# Shaping a nanobody against a TonB family protein

An arginine on one strand of the target gave this site its character: a long, positively charged side chain able to pair with an acid, donate hydrogen bonds or lie against an aromatic ring. The target was a TonB family protein from Gammaproteobacteria, possibly a single domain of it, and the binder was a 115-residue nanobody. All structures and binding effects described here were predicted by computation, not measured.

Target sequence: MIEFLLAANLVTYLNNPKYEVESCSVTPFELVTVTDPMWPTDTFELEGEVNLRAYVDSAGTVISSDIVTSTPLRIFDRAAKRALAKWKFNKSEANERCFNVKFKFELSD

Starting nanobody: QVQLQESGGGLVQAGGSLRLSCAVSGITSSTYEAYWYRQAPGKQRELVAIIFRRGSTNYADSAKGRFTISRDNTKNTVYLQMDNLKPEDTAVYYCNAFINGADYWGQGTQVTVSS

Computed backbone of the complex, before any changes:
């Protein structure tokens, strides 16, 4: 499981965001469960990007995340954080791991 | 402006110990995540140890059981205690900190372990 920096799996789905994930320390990992963000119901924005730093425990559970940047500011932030909170990474002997996660929001219609 | 300055490197015989320090200045917060990396000539930079804001730590396999990362928040200083040093630990050691969404790097300190 070599996760190249491209996040190799840029997949565009109808009304589904794309994501990219890399370890903060360039170490191998696997995603077990990925949840797509819900599109915010009260925005006219057609696209966005949210960059987060996620912290993951030994069970692979996301225990917190921080917004690093977002465009447009604050519009997609909550949706991205809520989705990431449901993600699951592989289990690890490390008590804590860090990941940079990018969500791309775009409407294909 | 944020600055990181490493110190404590030097020449030591195999089996010896060194304590590296990384002074972090120019910050308004005393909590941040910090990393020690090292790079030997002709090799890629590699992770050695991490200390997270919550105080949890993580180590590369080559460092486990011999190296200890710690932080003194009152001095804004991160430490790497290196025990039972081996010639293969010879490298430039770099402190890295992630603060307010950005990475900061020190200039590095040389550690040389003789047989």
């Amino acid at each position: 499981m070599i996760e190249f920096l491209l996040a190799a799996n840029l997949v565009t789905y109808l009304n589904n965001p794309k994501y990219e994930v890399e370890s903060c320390s360039v170490t191998p990992f696997e995603l077990v469960t990925v949840t797509d963000p819900m599109w915010p119901t009260d925005t006219f924005e057609l696209e966005g990007e949210v960059n987060l730093r996620a912290y993951v425990d030994s069970a692979g559970t996301v225990i917190s995340s921080d917004i690093v940047t977002s465009t447009p500011l604050r519009i997609f932030d909550r949706a991205a954080k809520r989705a990431l909170a449901k993600w699951k990474f592989n289990k690890s002997e490390a008590n804590e791991r860090c990941f940079n996660v990018k969500f791309k929001f775009e409407l294909s219609d | 402006q944020v600055q990181l300055q490493e110190s404590g490197g030097g020449l030591v015989q195999a089996g010896g110990s060194l304590r590296l320090s990384c002074a972090v200045s120019g910050i308004t917060s005393s909590t941040y995540e910090a990393y020690w990396y090292r790079q030997a000539p002709g090799k890629q930079r590699e992770l050695v140890a991490i200390i997270f804001r919550r105080g949890s730590t993580n180590y590369a396999d080559s460092a486990k059981g011999r190296f200890t990362i710690s932080r003194d928040n009152t001095k804004n200083t991160v430490y790497l205690q290196m025990d039972n040093l081996k010639p293969e630990d010879t490298a430039v050691y770099y402190c890295n900190a992630f603060i307010n969404g950005a990475d900061y790097w020190g200039q590095g300190t040389q550690v040389t372990v003789s047989s």

Numbering runs sequentially along each chain, without an antibody scheme. The arginine in question was target R53, distinct from the binder's own R53 in CDR2.

In the starting model, target R53 formed a salt bridge with binder E33, hydrogen-bonded to binder Y35 and lay against binder F98. E33 also contacted target Y55. In CDR2, F52 rested on target Y55, E96, R97 and C98, binder R53 paired with target D66, and R54 reached target S64 and E96. Binder S56 hydrogen-bonded to target E96, and framework L47 lay against target S25.

Each design was built on the current lead and compared with it, beginning with this starting nanobody.

## Design 1: N58D

N58D, in CDR2, underperformed the current lead in silico by a wide margin. The asparagine had only grazed target A94 and E96, and the aspartate variant gave no reliable pose. A new negative charge near target E96 may have been unfavorable in this arrangement, although no dependable contacts were available to confirm it.

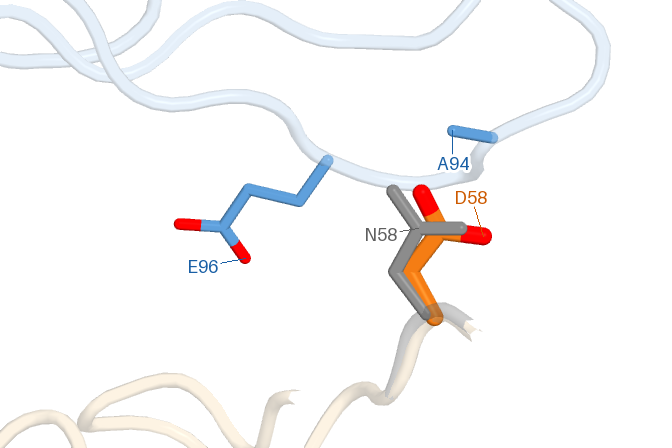
N58D laid onto the earlier pose near target A94 and E96, with the old side chain gray, the new one orange and target residues blue. Each close-up shows one of several predicted models, with close polar atoms joined by dashes; the description keeps to bonds found in a majority of the models.

## Design 2: F52Y

With F52Y, the nanobody fell far short of the current lead in silico. The CDR2 phenylalanine had covered target Y55, E96, R97 and C98. Tyrosine added only a hydroxyl, yet the complex could no longer be modelled with confidence. That polar group may have lacked room or a partner in the starting arrangement.

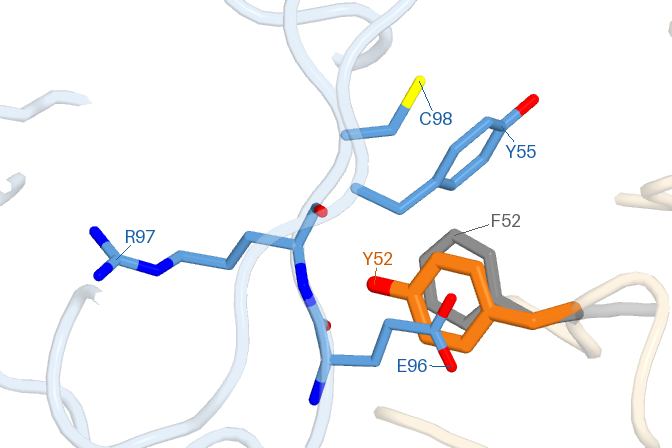
F52Y laid onto the earlier pose beside target Y55, E96, R97 and C98.

## Design 3: Y35W

The CDR1 replacement Y35W underperformed in silico. Tyrosine had hydrogen-bonded to target R53, whereas tryptophan lay against target C24, S25 and C98. Binder D103 also picked up a salt bridge to target R53. These gains apparently did not make up for the lost hydrogen bond or the cost of fitting a larger ring.

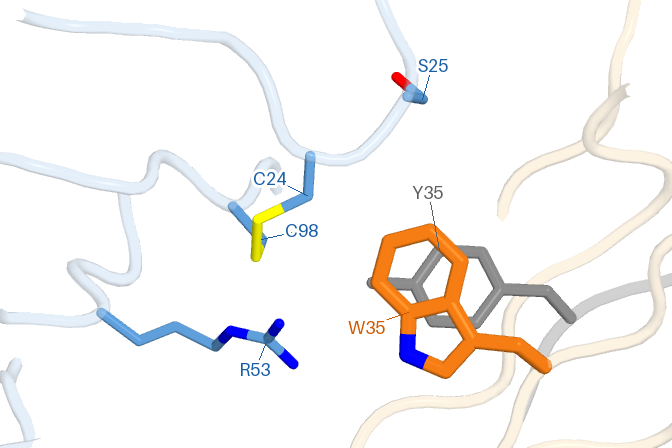
Y35W with target C24, S25, R53 and C98.

## Design 4: Y35R + R53V + F98S

Y35R + R53V + F98S roughly matched the current lead in silico and was not carried forward. Binder R35 hydrogen-bonded to the backbone of target C24, but brought a positive charge close to target R53. Binder V53 lost the salt bridge to target D66 and found no steady partner. In CDR3, S98 exchanged packing against target R53 for a hydrogen bond to it.

Elsewhere, binder L47 reached target V26, and binder N58 bonded to the backbone of target E96. Gains and losses may have cancelled, but their separate contributions were unknown.

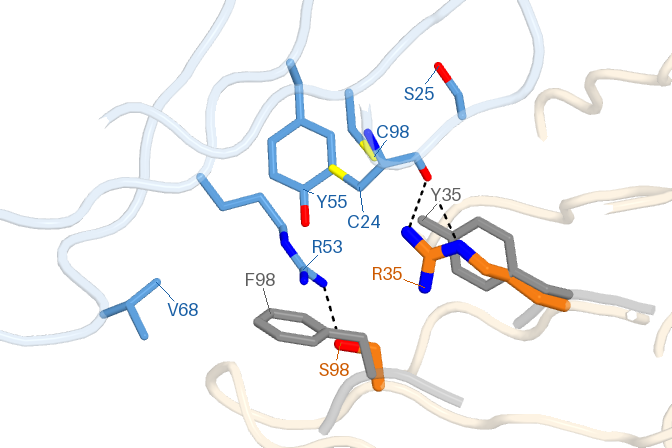
Y35R and F98S among target C24, S25, R53, Y55, V68 and C98.

## Design 5: F52I + R53Y + F98W

F52I + R53Y + F98W underperformed heavily in silico. The combination removed the ring lying over target Y55 and E96 to C98, took away the charge paired with target D66, and enlarged the ring against target R53. No trustworthy pose emerged, and the loss could not be assigned to any one replacement.

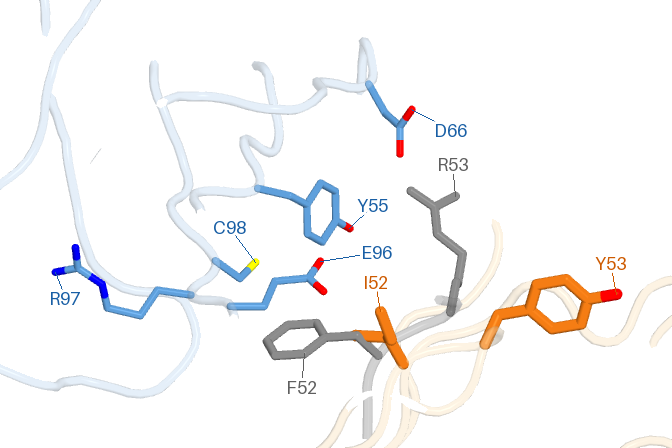
F52I and R53Y laid onto the earlier pose near target Y55, D66, E96, R97 and C98.

## Design 6: N58H

N58H left the binder far behind the current lead in silico. The light touch of asparagine on target A94 and E96 gave way to an uncertain pose. Histidine is bulkier and usually neutral, so added negative charge could not account for every loss at this position. The sparse original contacts did not explain the sensitivity.

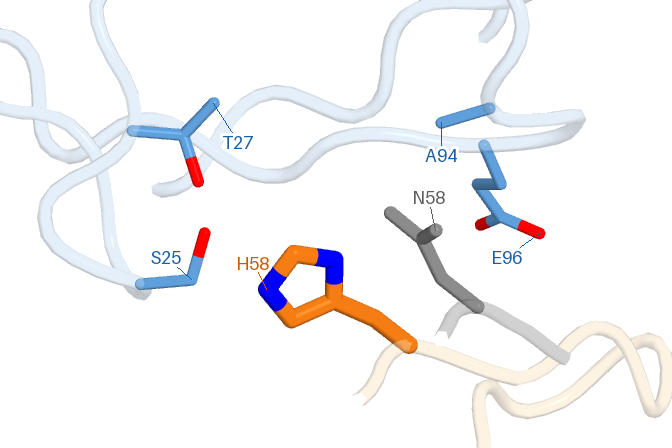
N58H near target S25, T27, A94 and E96.

## Design 7: D103Y

D103Y, in CDR3, outperformed the starting nanobody in silico and became the current lead. The aspartate had made no steady contact, while the tyrosine hydrogen-bonded to target R53. Binder N58 also gained a hydrogen bond to the backbone of target E96.

The longer side chain plausibly put a hydroxyl within easy reach of the arginine, which already had an acidic partner in binder E33. Subsequent designs were built on Y103.

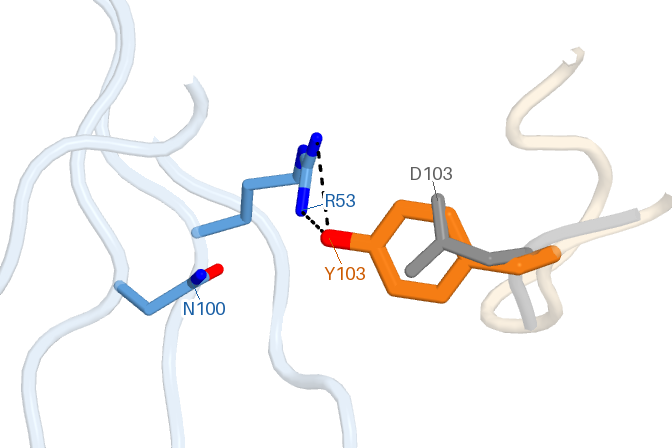
D103Y beside target R53 and N100.

## Design 8: F52V + R53L + R54Y

In silico, F52V + R53L + R54Y greatly underperformed the new lead. In that lead, F52 had covered target Y55 and E96 to C98, and binder R53 had paired with target D66. R54 had lain against target I63, hydrogen-bonded to target S64 and formed a salt bridge with target E96.

The variant had no dependable pose. Losing a broad ring and both CDR2 positive charges together probably removed too much of what positioned the loop.

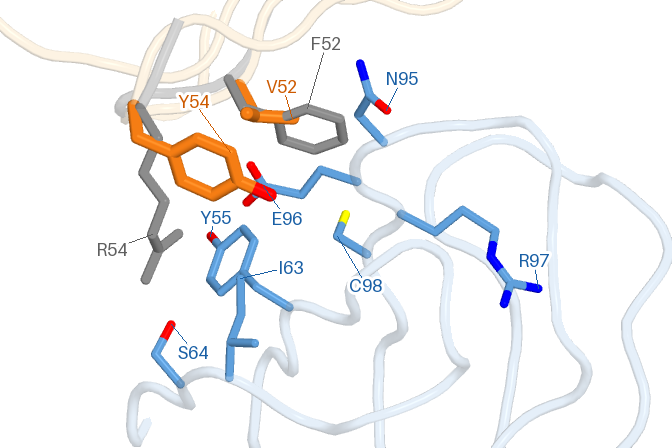
F52V and R54Y laid onto the earlier pose near target Y55, I63, S64 and N95 to C98.

## Design 9: E33D + G101A + Y103D

A large drop in silico followed E33D + G101A + Y103D. The shorter D33 in CDR1 kept its hydrogen bond and packing with target Y55 but lost the salt bridge to target R53. In CDR3, A101 brushed target I67 as well as V68, and the restored D103 formed a salt bridge with target R53 in place of the tyrosine's hydrogen bond.

Binder R53 gained a hydrogen bond to target Y55, and F98 spread onto target D66 and V68. Simply having an acid beside the target's arginine seemed insufficient, though the three replacements could not be judged separately.

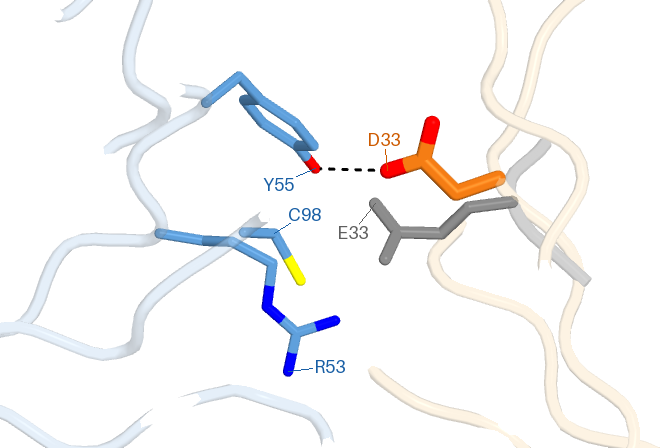
E33D with target R53, Y55 and C98.

## Design 10: N58E

N58E underperformed the current lead sharply in silico. Glutamate gave up the hydrogen bond to the backbone of target E96, bonded instead to target S25 and T27, and packed against S25.

CDR2 rearranged around it. Binder R53 switched from target D66 to E96, R54 left target I63 and lay against E96, and F52 lost target Y55. Binder E33 also came close to the like charge of target E96. The new hydrogen bonds apparently did not repay this rearrangement with these particular side chains.

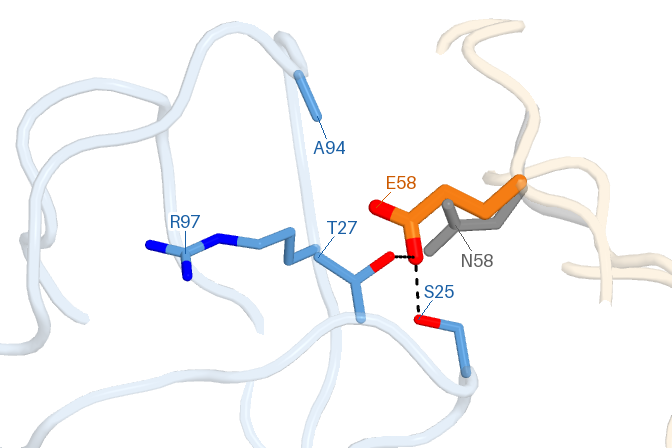
N58E near target S25, T27, A94 and R97, with the old binder laid onto the new pose.

## Design 11: E33K + R54H + F98L

The combination E33K + R54H + F98L trailed the current lead by a large margin in silico. Lysine reversed the charge that had paired with target R53, histidine shortened the side chain that had reached target S64 and E96, and leucine removed the ring against target R53. Any of these could have contributed, and the pose was too uncertain to tell them apart.

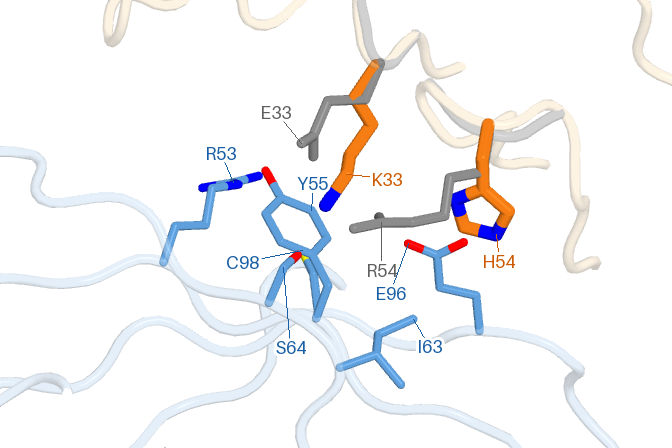
E33K and R54H laid onto the earlier pose near target R53, Y55, I63, S64, E96 and C98.

## Design 12: R54L

R54L on its own strongly underperformed in silico. Leucine lost the arginine's contacts with target I63 and S64 and its salt bridge to target E96, although it packed against E96. The backbones of binder L54, G55 and S56 now hydrogen-bonded to that glutamate. Meanwhile, F52 lost target Y55 and N58 lost its bond to the target backbone. Backbone donors seemed a poor substitute for the arginine's reach and charge.

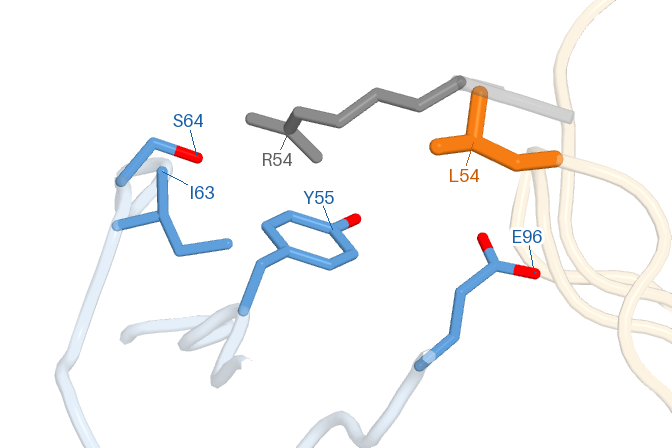
R54L with target Y55, I63, S64 and E96.

## Design 13: R54F

R54F also fell well below the current lead in silico. Where arginine had spanned target I63, S64 and E96, phenylalanine only skimmed E96, and binder N58 again lost its bond to that residue's backbone. A large nonpolar ring appeared ill suited to a spot offering a hydroxyl and a carboxylate.

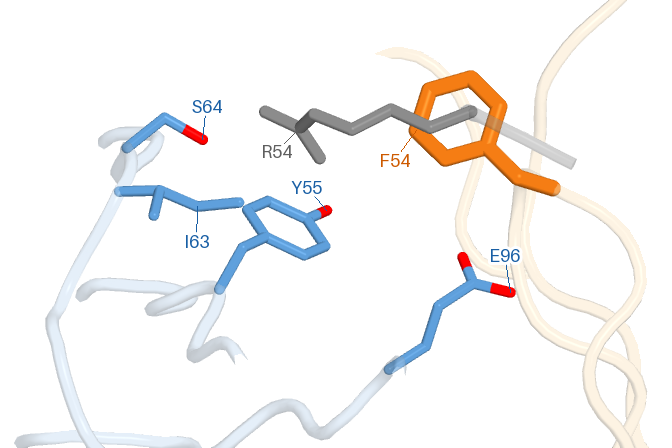
R54F with target Y55, I63, S64 and E96.

## Design 14: R54K

With R54K, the design underperformed severely in silico. Lysine kept the positive charge but held no steady target contact, and a new hydrogen bond from binder Y103 to target N100 did not compensate. Together with the leucine and phenylalanine results, this suggested that the pose relied on arginine's length and its flat, multi-donor guanidinium group, beyond charge alone.

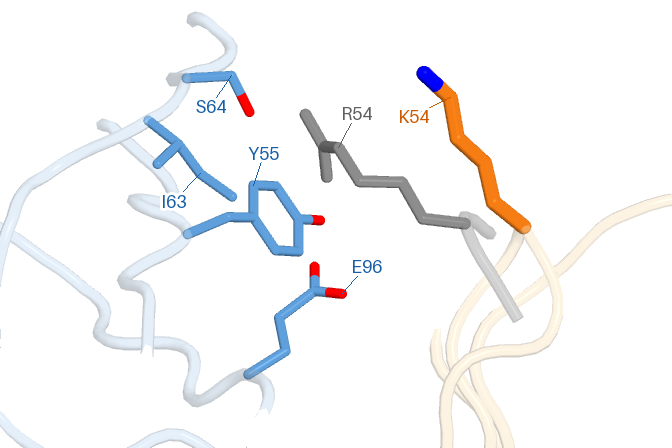
R54K with target Y55, I63, S64 and E96.

## Design 15: F98D

F98D came out far below the current lead in silico. The CDR3 phenylalanine had lain against target R53, and with aspartate no convincing pose was found. An acid might look like a natural partner for arginine, but a surface to pack against may have suited it better here. Serine had been tolerated among other replacements in design 4, so the ring was not indispensable in every setting.

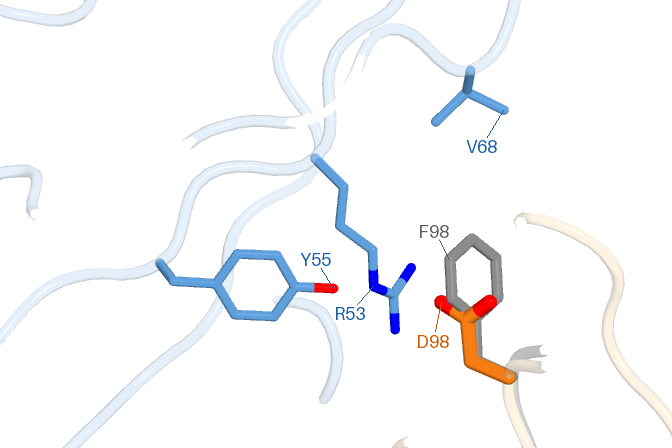
F98D laid onto the earlier pose near target R53, Y55 and V68.

## Design 16: I50L + F52Y + N58D

I50L + F52Y + N58D outperformed the current lead in silico and took its place. The pose shifted. In CDR2, I50 had scarcely reached target S25, whereas L50 packed against both C24 and S25. Y52 stayed on target E96, R97 and C98 but left Y55. D58 exchanged the bond to the backbone of target E96 for hydrogen bonds to target S25 and T27, and also lay against S25.

Binder Y35 gained packing on target C24. Binder E33 gained packing on target C98, lost its hydrogen bond to target Y55 and approached the like charge of target E96. Binder R53 left target D66, and R54 left target I63.

F52Y and N58D had each fared far worse alone on the starting nanobody, and N58E had reached the same serine and threonine without benefit. The combination may have seated CDR2 more snugly against the target's C24 to T27 loop. No single replacement could take the credit, since I50L was never tried alone and Y103 was now present too.

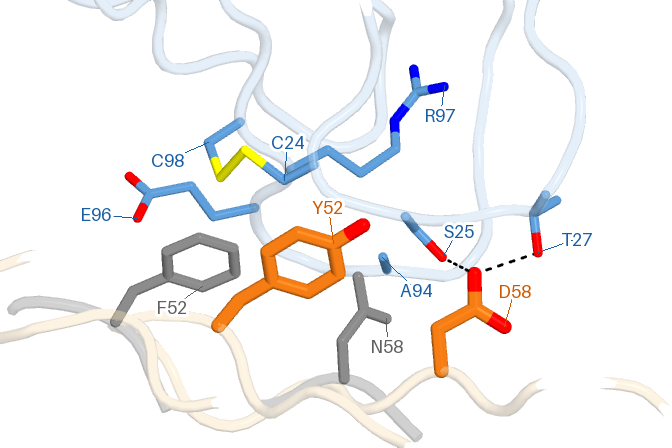
F52Y and N58D among target C24, S25, T27, A94, E96, R97 and C98.

## The resulting nanobody

Design 16 was the best overall, carrying I50L + F52Y + N58D + D103Y. It far outperformed the starting nanobody in silico, and its interface was predicted with confidence.

Final nanobody: QVQLQESGGGLVQAGGSLRLSCAVSGITSSTYEAYWYRQAPGKQRELVALIYRRGSTDYADSAKGRFTISRDNTKNTVYLQMDNLKPEDTAVYYCNAFINGAYYWGQGTQVTVSS

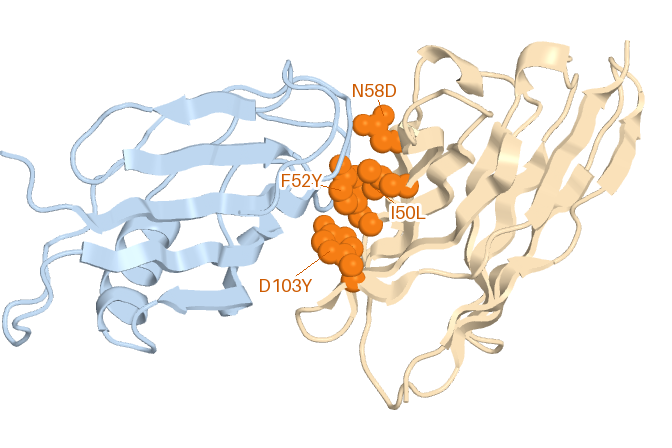
The whole final complex, with the target pale blue, the binder pale orange and the side chains that differ from the start as orange spheres.

## What this target wants from a binder

Around target R53, the predictions favored a mixed set of binder partners: glutamate at 33 for a salt bridge, tyrosines at 35 and 103 for hydrogen bonds, and phenylalanine at 98 for packing. At the target's C24 to T27 loop, they favored leucines at binder positions 47 and 50 for packing and aspartate at 58 for hydrogen bonds. Along target E96 to C98, they favored an aromatic ring at binder position 52. Y52 and D58 were supported only together, alongside L50 and Y103.

The predictions also favored keeping the CDR2 arginines, with firmer evidence for R54. In the final pose, binder R53 paired with target E96 and lay against target Y55. R54 packed on target E96 and bonded through its backbone to target N95, while binder S56 contacted target A94 and N95.

The replacements to avoid, in the backgrounds modelled, were leucine, phenylalanine or lysine at binder position 54, aspartate at 98, tryptophan at 35, and an isolated change to aspartate, glutamate or histidine at 58 or to tyrosine at 52. Above all, the predictions favored judging the CDR2 side chains as a set, because their contacts changed with the way the whole loop sat on the target.